Researcher: The target is a TlpA family protein disulfide reductase from Catalimonadaceae, and the sequence shown may be one domain of it. Proteins of this family have a thioredoxin-like fold. The binder is an 83-residue helical minibinder.
Target sequence: MKSLFSILLFLMIAPNLVGQNIPALSFEELDNRIRQENEADVLVVNFWATWCKPCIKELPYFDSLQTVYPEKKVKVLLVSLDMELASAEKYQQRKGIQSEVLYLDETDHNAWIDRISNNWSGAIPATLFIPASGEEKFHEGEFSAETLFAQVNQLLNP
Starting binder sequence: EWLWFFFLFFFFFHFTFFFQRWRRREERREIEEELEDAEQQLERLEAQERNNNDPDNRRIQNILKQEIQEQIESLRERLRELA

Computed backbone of the complex, before any changes:
Amino acid sequence: MKSLFSILLFLMIAPNLVGQNIPALSFEELDNRIRQENEADVLVVNFWATWCKPCIKELPYFDSLQTVYPEKKVKVLLVSLDMELASAEKYQQRKGIQSEVLYLDETDHNAWIDRISNNWSGAIPATLFIPASGEEKFHEGEFSAETLFAQVNQLLNP
Amino acid sequence: EWLWFFFLFFFFFHFTFFFQRWRRREERREIEEELEDAEQQLERLEAQERNNNDPDNRRIQNILKQEIQEQIESLRERLRELA
Repeated sequence: MKSLFSILLFLMIAPNLVGQNIPALSFEELDNRIRQENEADVLVVNFWATWCKPCIKELPYFDSLQTVYPEKKVKVLLVSLDMELASAEKYQQRKGIQSEVLYLDETDHNAWIDRISNNWSGAIPATLFIPASGEEKFHEGEFSAETLFAQVNQLLNP
Repeated sequence: EWLWFFFLFFFFFHFTFFFQRWRRREERREIEEELEDAEQQLERLEAQERNNNDPDNRRIQNILKQEIQEQIESLRERLRELA
């Protein structure tokens, strides 16, 4: 009887040893998540894939944002455009990505790219910044740590 | 004292040599996994291209295909350097 209480408490505080499940979203589900369900002062939506070398190079900088800022101030969403969910899952687990990862389950990229930004070529990396007030900002291309943090700081303190 | 010095030196030398070999082996394995995955993703993209006639979608798919192919070549070059 006494050891059951200890086992129950241990289970409640056990470390998160299993990697986070990456939800597979339609574009409509993603759009709802980023435009209707956002509660952060600045939402950072980064589009990446495991086969995209500049995306991989900048990923640690996005994770650093999520380490530095509480989620109410800055929320990072890493949206994988990999052809297979398993590719993103293996990469997340291998590299220990801490930011929330989503998988965009859309085979026709042309159907939704313009709804993110009219001037987006479809190339990655690309990042959409959504402040709680003010205009969205879209950036096609790679960030340095310095340029990424400067962009986020500007949106937090306009 | 001299025997302990030689044992410590021999152990440190052996450890650094083994660690270097292990690190190279791990790097090679990681690159091989990334290459296999990239090749599989390219095959899936090419299969999707065959089923879609939209010129705008083909333009975007060509951008993505080029990026995957460049990554594949980069990974192959890194493997050659480790050979």
Which part of the target does the binder face?

Modeller: A mixed surface beside the Cys-Lys-Pro-Cys motif. Target Trp51, Leu81, Met83, Trp112, Ile113 and Ala123 offer greasy or aromatic contact, ringed by charged and polar residues: Lys53, Asp82, Glu84, Arg94, Asp108 and His109. The binder lays two helices across it. Every structure and outcome we discuss is a computed prediction, not an assay result.

Researcher: Take three edits together: glutamate in place of Gln41, histidine in place of Arg44, aspartate in place of Asn57. On the first helix, Gln41 hydrogen-bonds target Thr50, Trp51, Asp82, Ser87 and the Met83 backbone, while Arg44 pairs with Glu84. Asn57, on the second helix, lies on Asp108 and bonds the His109 backbone. Can you tell me whether this improves or worsens binding to the target?

Modeller: Worsens it, by a large predicted margin, so the starting design remains the parent. The model no longer places the binder dependably, leaving no new contacts to read. Two new acids close to target Asp82 and Asp108 may add repulsion, though the three edits can't be separated.

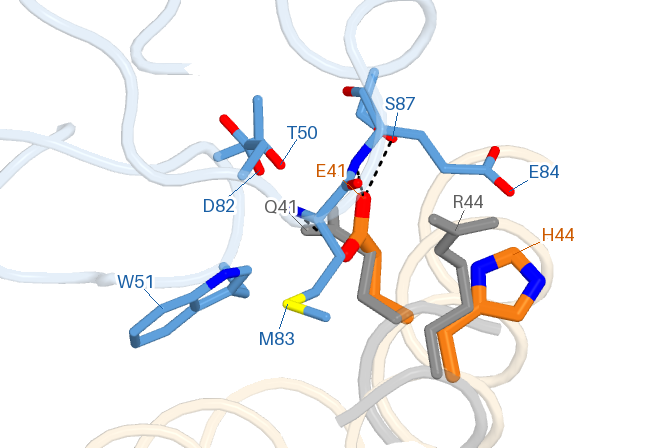
Glutamate in place of Gln41 and histidine in place of Arg44, near target Asp82, Met83 and Glu84; old side chains are gray, new ones orange and target residues blue. The close-ups each come from a single predicted structure, whose polar contacts are dashed; the discussion ignores those that don't recur across predictions.

Researcher: Next, arginine in place of Gln71. That glutamine sits late in the second helix, against target Trp51. Tighter or looser binding after this edit?

Modeller: Looser, and the predicted drop is large; the parent stays. No reliable placement comes out. Gln71 has only that one contact, which doesn't explain so big a loss.

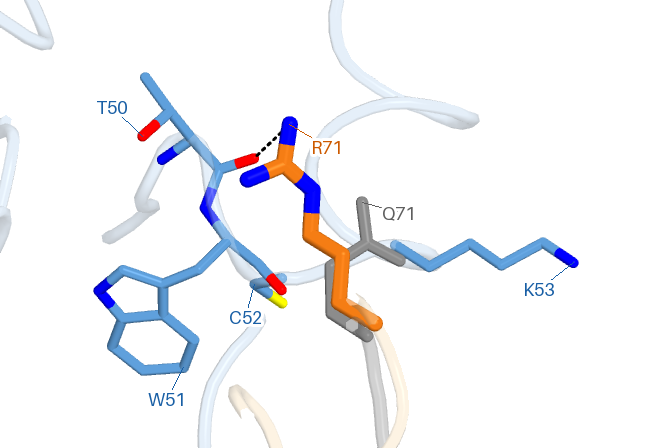
Arginine in place of Gln71, with target Thr50, Trp51, Cys52 and Lys53.

Researcher: Now glutamine in place of Asp37, threonine in place of Asp56 and glutamate in place of Gln71. Asp37 hydrogen-bonds target Thr50 and Ser87 but lies near the like-charged Asp82. Asp56 just grazes Asn110, and Gln71 rests on Trp51. Does this variant show enhanced affinity over the parent?

Modeller: No, it is predicted to be much diminished, and the parent is unchanged. Again the binder has no settled position. Glutamine would remove the like charge near Asp82, so the old contacts don't account for the result, and no single edit can be blamed.

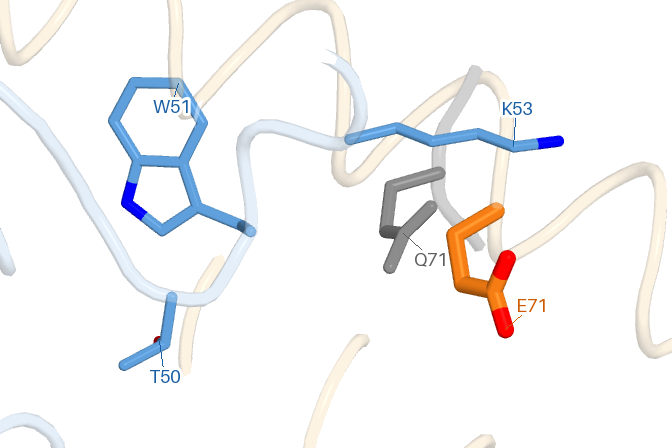
Glutamate in place of Gln71, laid onto the earlier design's pose, with target Thr50, Trp51 and Lys53.

Researcher: I wonder if you could help me understand the effect of valine in place of Gln41, by itself, on how well the binder recognises the target. The glutamine has that network around Thr50, Asp82, Met83 and Ser87.

Modeller: Predicted recognition suffers badly, and the parent holds. The pose is lost. Here one edit is isolated: valine's side chain can't hydrogen-bond, so the likely cause is the loss of Gln41's polar network.

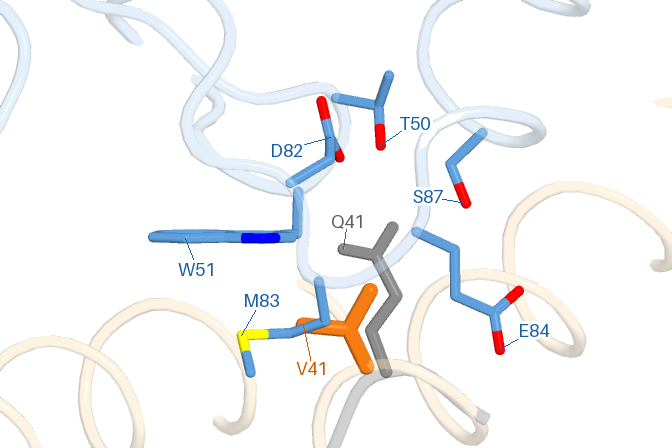
Valine in place of Gln41, laid onto the earlier design's pose, with target Thr50, Trp51, Asp82, Met83, Glu84 and Ser87.

Researcher: Moving up the first helix, glutamine in place of Glu30. The glutamate forms salt bridges with target Arg94 and Lys95. Can you tell me whether that improves or worsens binding?

Modeller: Neither; it looks neutral in the prediction, and the parent keeps Glu30. Gln30 makes no lasting contact with the target. Glu34 also pairs with Arg94 in the parent, which may be why the loss costs little.

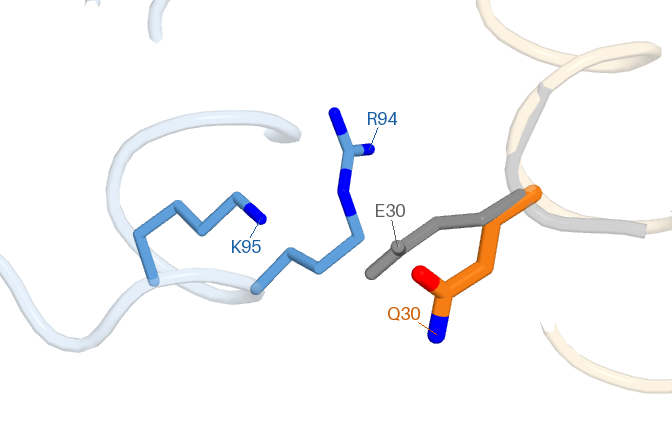
Glutamine in place of Glu30, with target Arg94 and Lys95.

Researcher: Then histidine in place of Leu45, threonine in place of Asp56 and lysine in place of Glu67. Leu45 covers target Met83, Asp56 brushes Asn110, and Glu67 lies along Trp51. Tighter or looser?

Modeller: Much looser, as predicted, so nothing carries forward. The complex can't be placed with any certainty. A more polar histidine probably suits Met83 less well than leucine does, but the other two edits could share the blame.

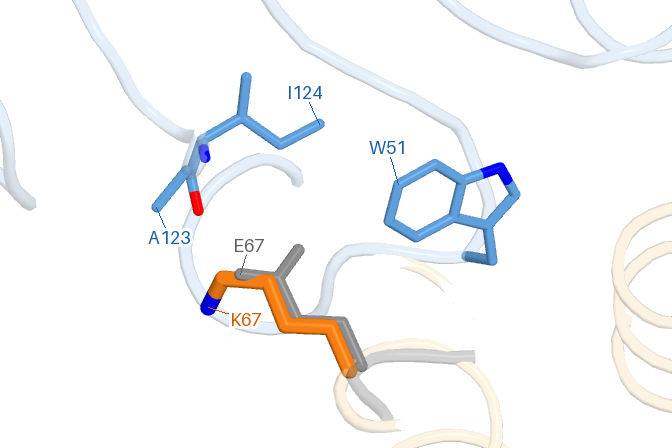
Lysine in place of Glu67, laid onto the earlier design's pose, with target Trp51, Ala123 and Ile124.

Researcher: What about isoleucine in place of Gln41, valine in place of Asn57 and tryptophan in place of Glu67? The first two remove hydrogen-bonding side chains, from the Asp82 and Met83 region and from the His109 backbone; the third replaces a residue resting on target Trp51. Does this variant show enhanced affinity over the parent?

Modeller: No, the prediction is far weaker, and the parent stands. No trustworthy interface forms. Isoleucine, like valine, can't replace Gln41's hydrogen bonds, which probably contributes; the effects of Val57 and Trp67 remain unknown.

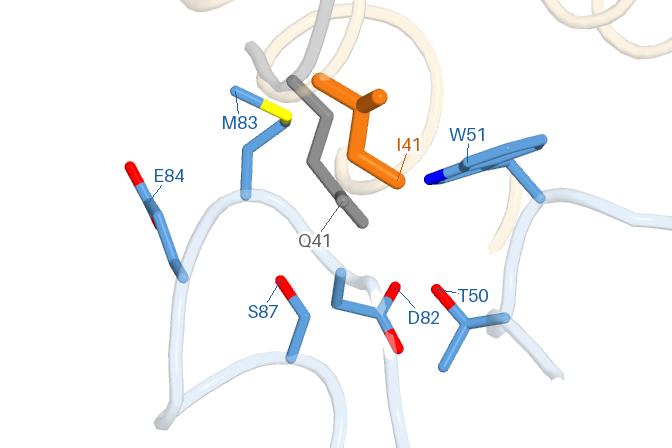
Isoleucine in place of Gln41, laid onto the earlier design's pose, with target Thr50, Trp51, Asp82, Met83, Glu84 and Ser87.

Researcher: I wonder if you could help me understand the effect of tryptophan in place of Leu64 on recognition. The leucine is mid-way along the second helix, touching target Trp51 and His109.

Modeller: Predicted recognition improves greatly, and this variant becomes the parent. Trp64 keeps both contacts, adds Leu81 and Met83, and hydrogen-bonds the Gly122 backbone. Gln48 also gains a hydrogen bond to His109. The larger aromatic side chain likely covers more of this greasy patch.

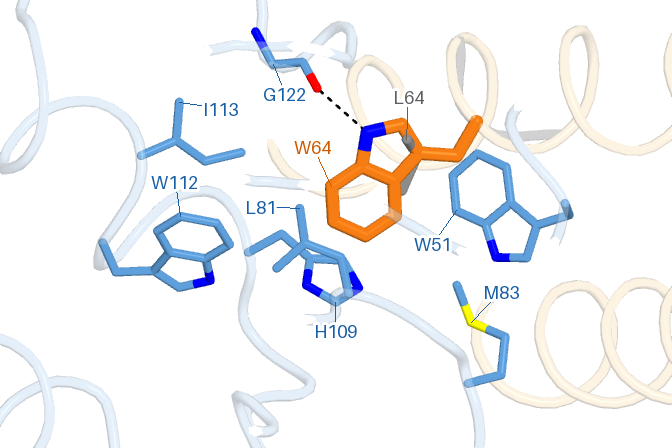
Tryptophan in place of Leu64, with target Trp51, Leu81, Met83, His109, Trp112, Ile113 and Gly122.

Researcher: On that parent, histidine in place of Asp37, methionine in place of Leu45 and alanine in place of Ser74. Asp37 bonds target Thr50 and Ser87, Leu45 covers Met83, and Ser74 hydrogen-bonds Lys53. Does this improve or worsen binding?

Modeller: It worsens it, with a large predicted loss; the Trp64 parent remains. His37 keeps Thr50 but loses Ser87. Met45 holds Met83 and adds Trp51, Ala74 touches nothing, and Glu30 lets go of Arg94 and Lys95 while Glu67 reaches Pro54. The lost polar contacts may matter, but the edits can't be told apart.

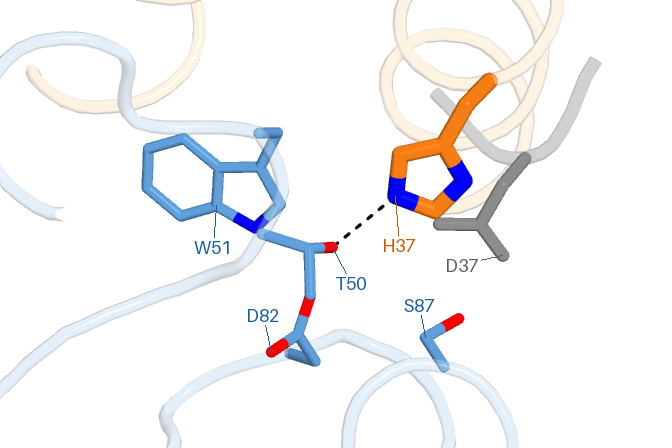
Histidine in place of Asp37, with target Thr50, Trp51, Asp82 and Ser87.

Researcher: Consider glycine in place of Gln41, tryptophan in place of Arg44 and tryptophan in place of Gln71. Gln41 has its polar network, Arg44 pairs with target Glu84 and covers Met83, and Gln71 now touches both Trp51 and Lys53. Tighter or looser binding?

Modeller: Far looser in the prediction, and the parent is kept. Gly41 only skims Trp51 and Met83. Trp44 reaches Met83 and His109 but gives up the Glu84 salt bridge, while Trp71 retains both old contacts. Around Arg94, Glu33 and Asp37 take over from Glu30 and Glu34. Losing Gln41's hydrogen bonds is a plausible cause, though not an isolated one.

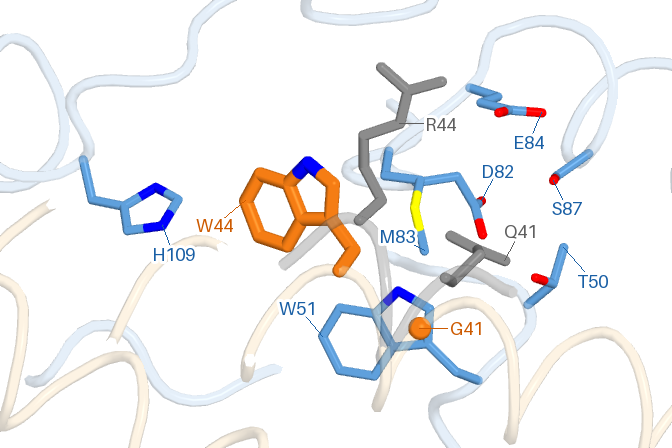
Glycine in place of Gln41 and tryptophan in place of Arg44, with target Thr50, Trp51, Asp82, Met83, Glu84, Ser87 and His109.

Researcher: Let's return to arginine in place of Gln71, this time with Trp64 present. The glutamine contacts target Trp51 and Lys53. Does the variant show enhanced affinity over the parent?

Modeller: No, its predicted affinity is comparable, and the parent keeps Gln71. Arg71 still lies on Trp51 but leaves Lys53, and Ser74 loses its hydrogen bond there. The same edit was heavily unfavorable before Trp64; perhaps the broader contact now makes this edge more forgiving.

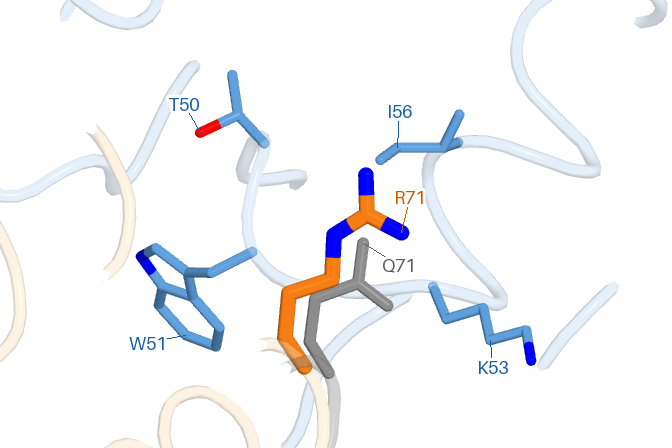
Arginine in place of Gln71 in the Trp64 background, with target Thr50, Trp51, Lys53 and Ile56.

Researcher: I wonder if you could help me understand aspartate in place of Glu30, arginine in place of Gln41 and glutamate in place of Asp54, taken together. Glu30 pairs with target Arg94 and Lys95, Gln41 has its network, and Asp54, in the loop between the helices, sits near like-charged Asp108.

Modeller: Predicted recognition suffers severely, so the parent doesn't change. The model finds no firm placement. A large, charged arginine probably can't reproduce the neutral glutamine's contacts, but three edits changed at once.

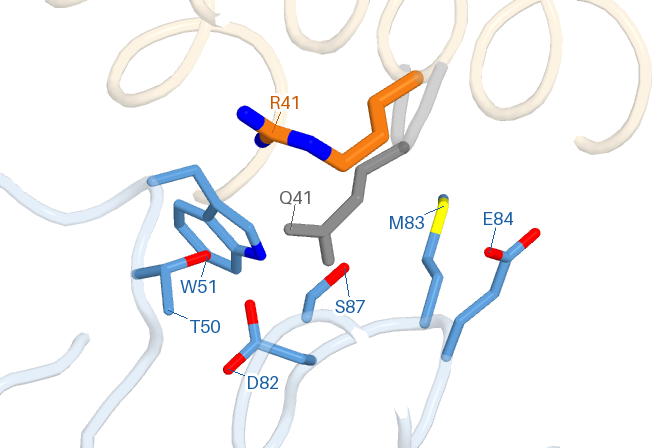
Arginine in place of Gln41, with target Thr50, Trp51, Asp82, Met83, Glu84 and Ser87.

Researcher: Can you tell me whether asparagine in place of Glu34 improves or worsens binding? The glutamate forms a salt bridge with target Arg94.

Modeller: Neither; the prediction is about level, and the parent retains Glu34. Asn34 hydrogen-bonds Arg94 instead, which may be enough to offset the lost charge pairing.

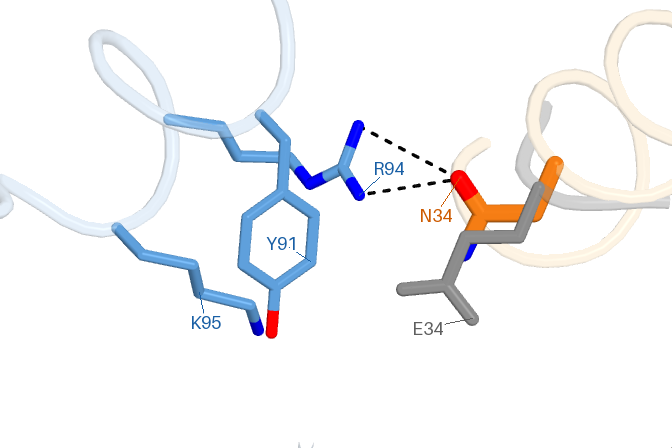
Asparagine in place of Glu34, with target Tyr91, Arg94 and Lys95.

Researcher: And serine in place of Asp54, which removes the like charge near target Asp108. Tighter or looser?

Modeller: Neither, really, by the prediction; Asp54 stays in the parent. Ser54 makes no stable contact. The repulsion it relieves is probably minor.

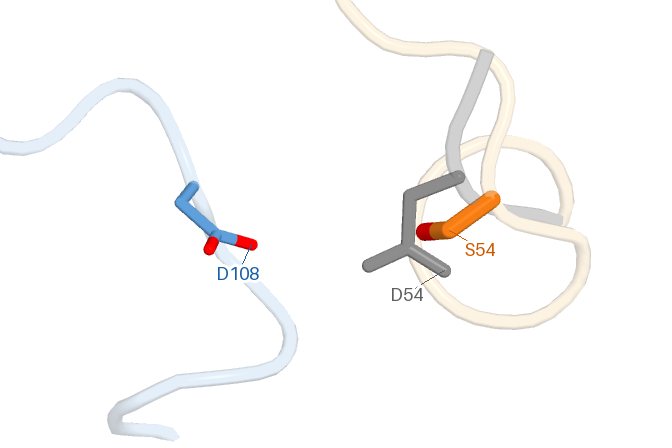
Serine in place of Asp54, with target Asp108.

Researcher: Now histidine in place of Phe13, leucine in place of Gln61 and methionine in place of Ile63. Phe13 touches nothing on the target, Gln61 grazes Thr107 and His109, and Ile63 sits on Ala123. Does this variant show enhanced affinity over the parent?

Modeller: Yes, predicted affinity is plainly enhanced, and all three edits join Trp64 in the new parent. Leu61 settles on His109, Met63 covers Gly122 as well as Ala123, and Asp37 now packs against Ser87. Fuller nonpolar contact may help, but credit can't be divided, and His13 still touches nothing.

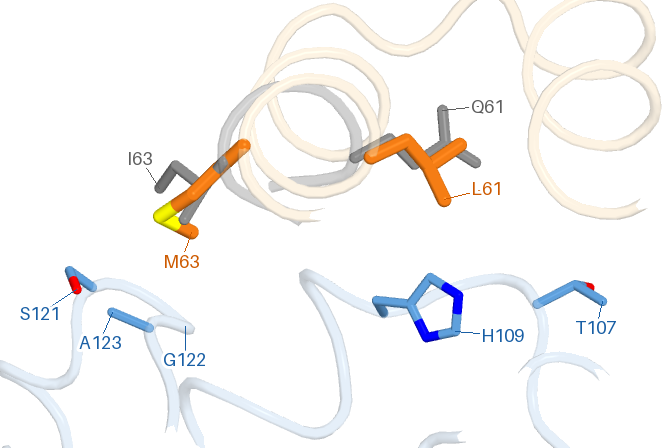
Methionine in place of Ile63 and leucine in place of Gln61, with target Thr107, His109, Ser121, Gly122 and Ala123.

Researcher: So which design finishes best?

Modeller: That last one, carrying His13, Leu61, Met63 and Trp64. It is predicted to bind far better than the starting design.
Final binder sequence: EWLWFFFLFFFFHHFTFFFQRWRRREERREIEEELEDAEQQLERLEAQERNNNDPDNRRILNMWKQEIQEQIESLRERLRELA

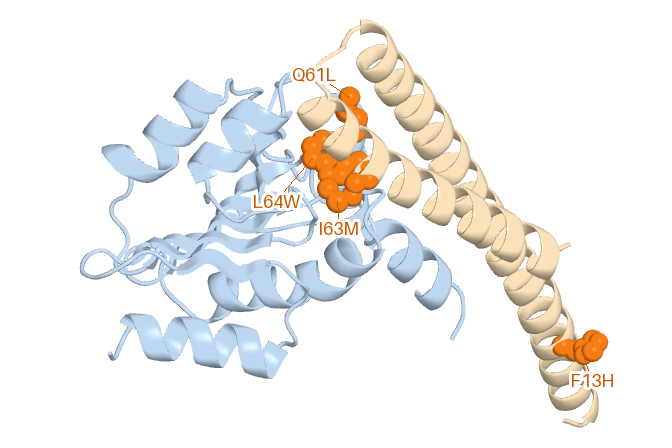
The whole final complex, with the target pale blue, the binder pale orange and the side chains that differ from the start as orange spheres.

Researcher: What does this target want from a binder?

Modeller: The predictions favor a broad aromatic side chain at position 64, over target Trp51, Leu81, Met83 and His109; that gain was isolated. Beside it, they favor nonpolar side chains at 61 and 63, though only as part of a set. Ile60, never varied, adds greasy contact with His109 and Ile113.

On the first helix, position 41 calls for a neutral side chain that can hydrogen-bond around Thr50, Asp82 and Ser87. Valine alone was heavily unfavorable, and every set replacing Gln41 with glutamate, isoleucine, glycine or arginine fared as badly. Keeping Asp37, Arg44, Leu45 and Asn57 also looks prudent, but those were changed only in groups.

The rim is more forgiving. Single edits at 30, 34 and 54 were neutral, so charge there seems optional. Position 71 depends on its surroundings: arginine was costly beside Leu64 and tolerated beside Trp64. Above all, avoid giving up the polar network at 41 for greasy bulk or added charge.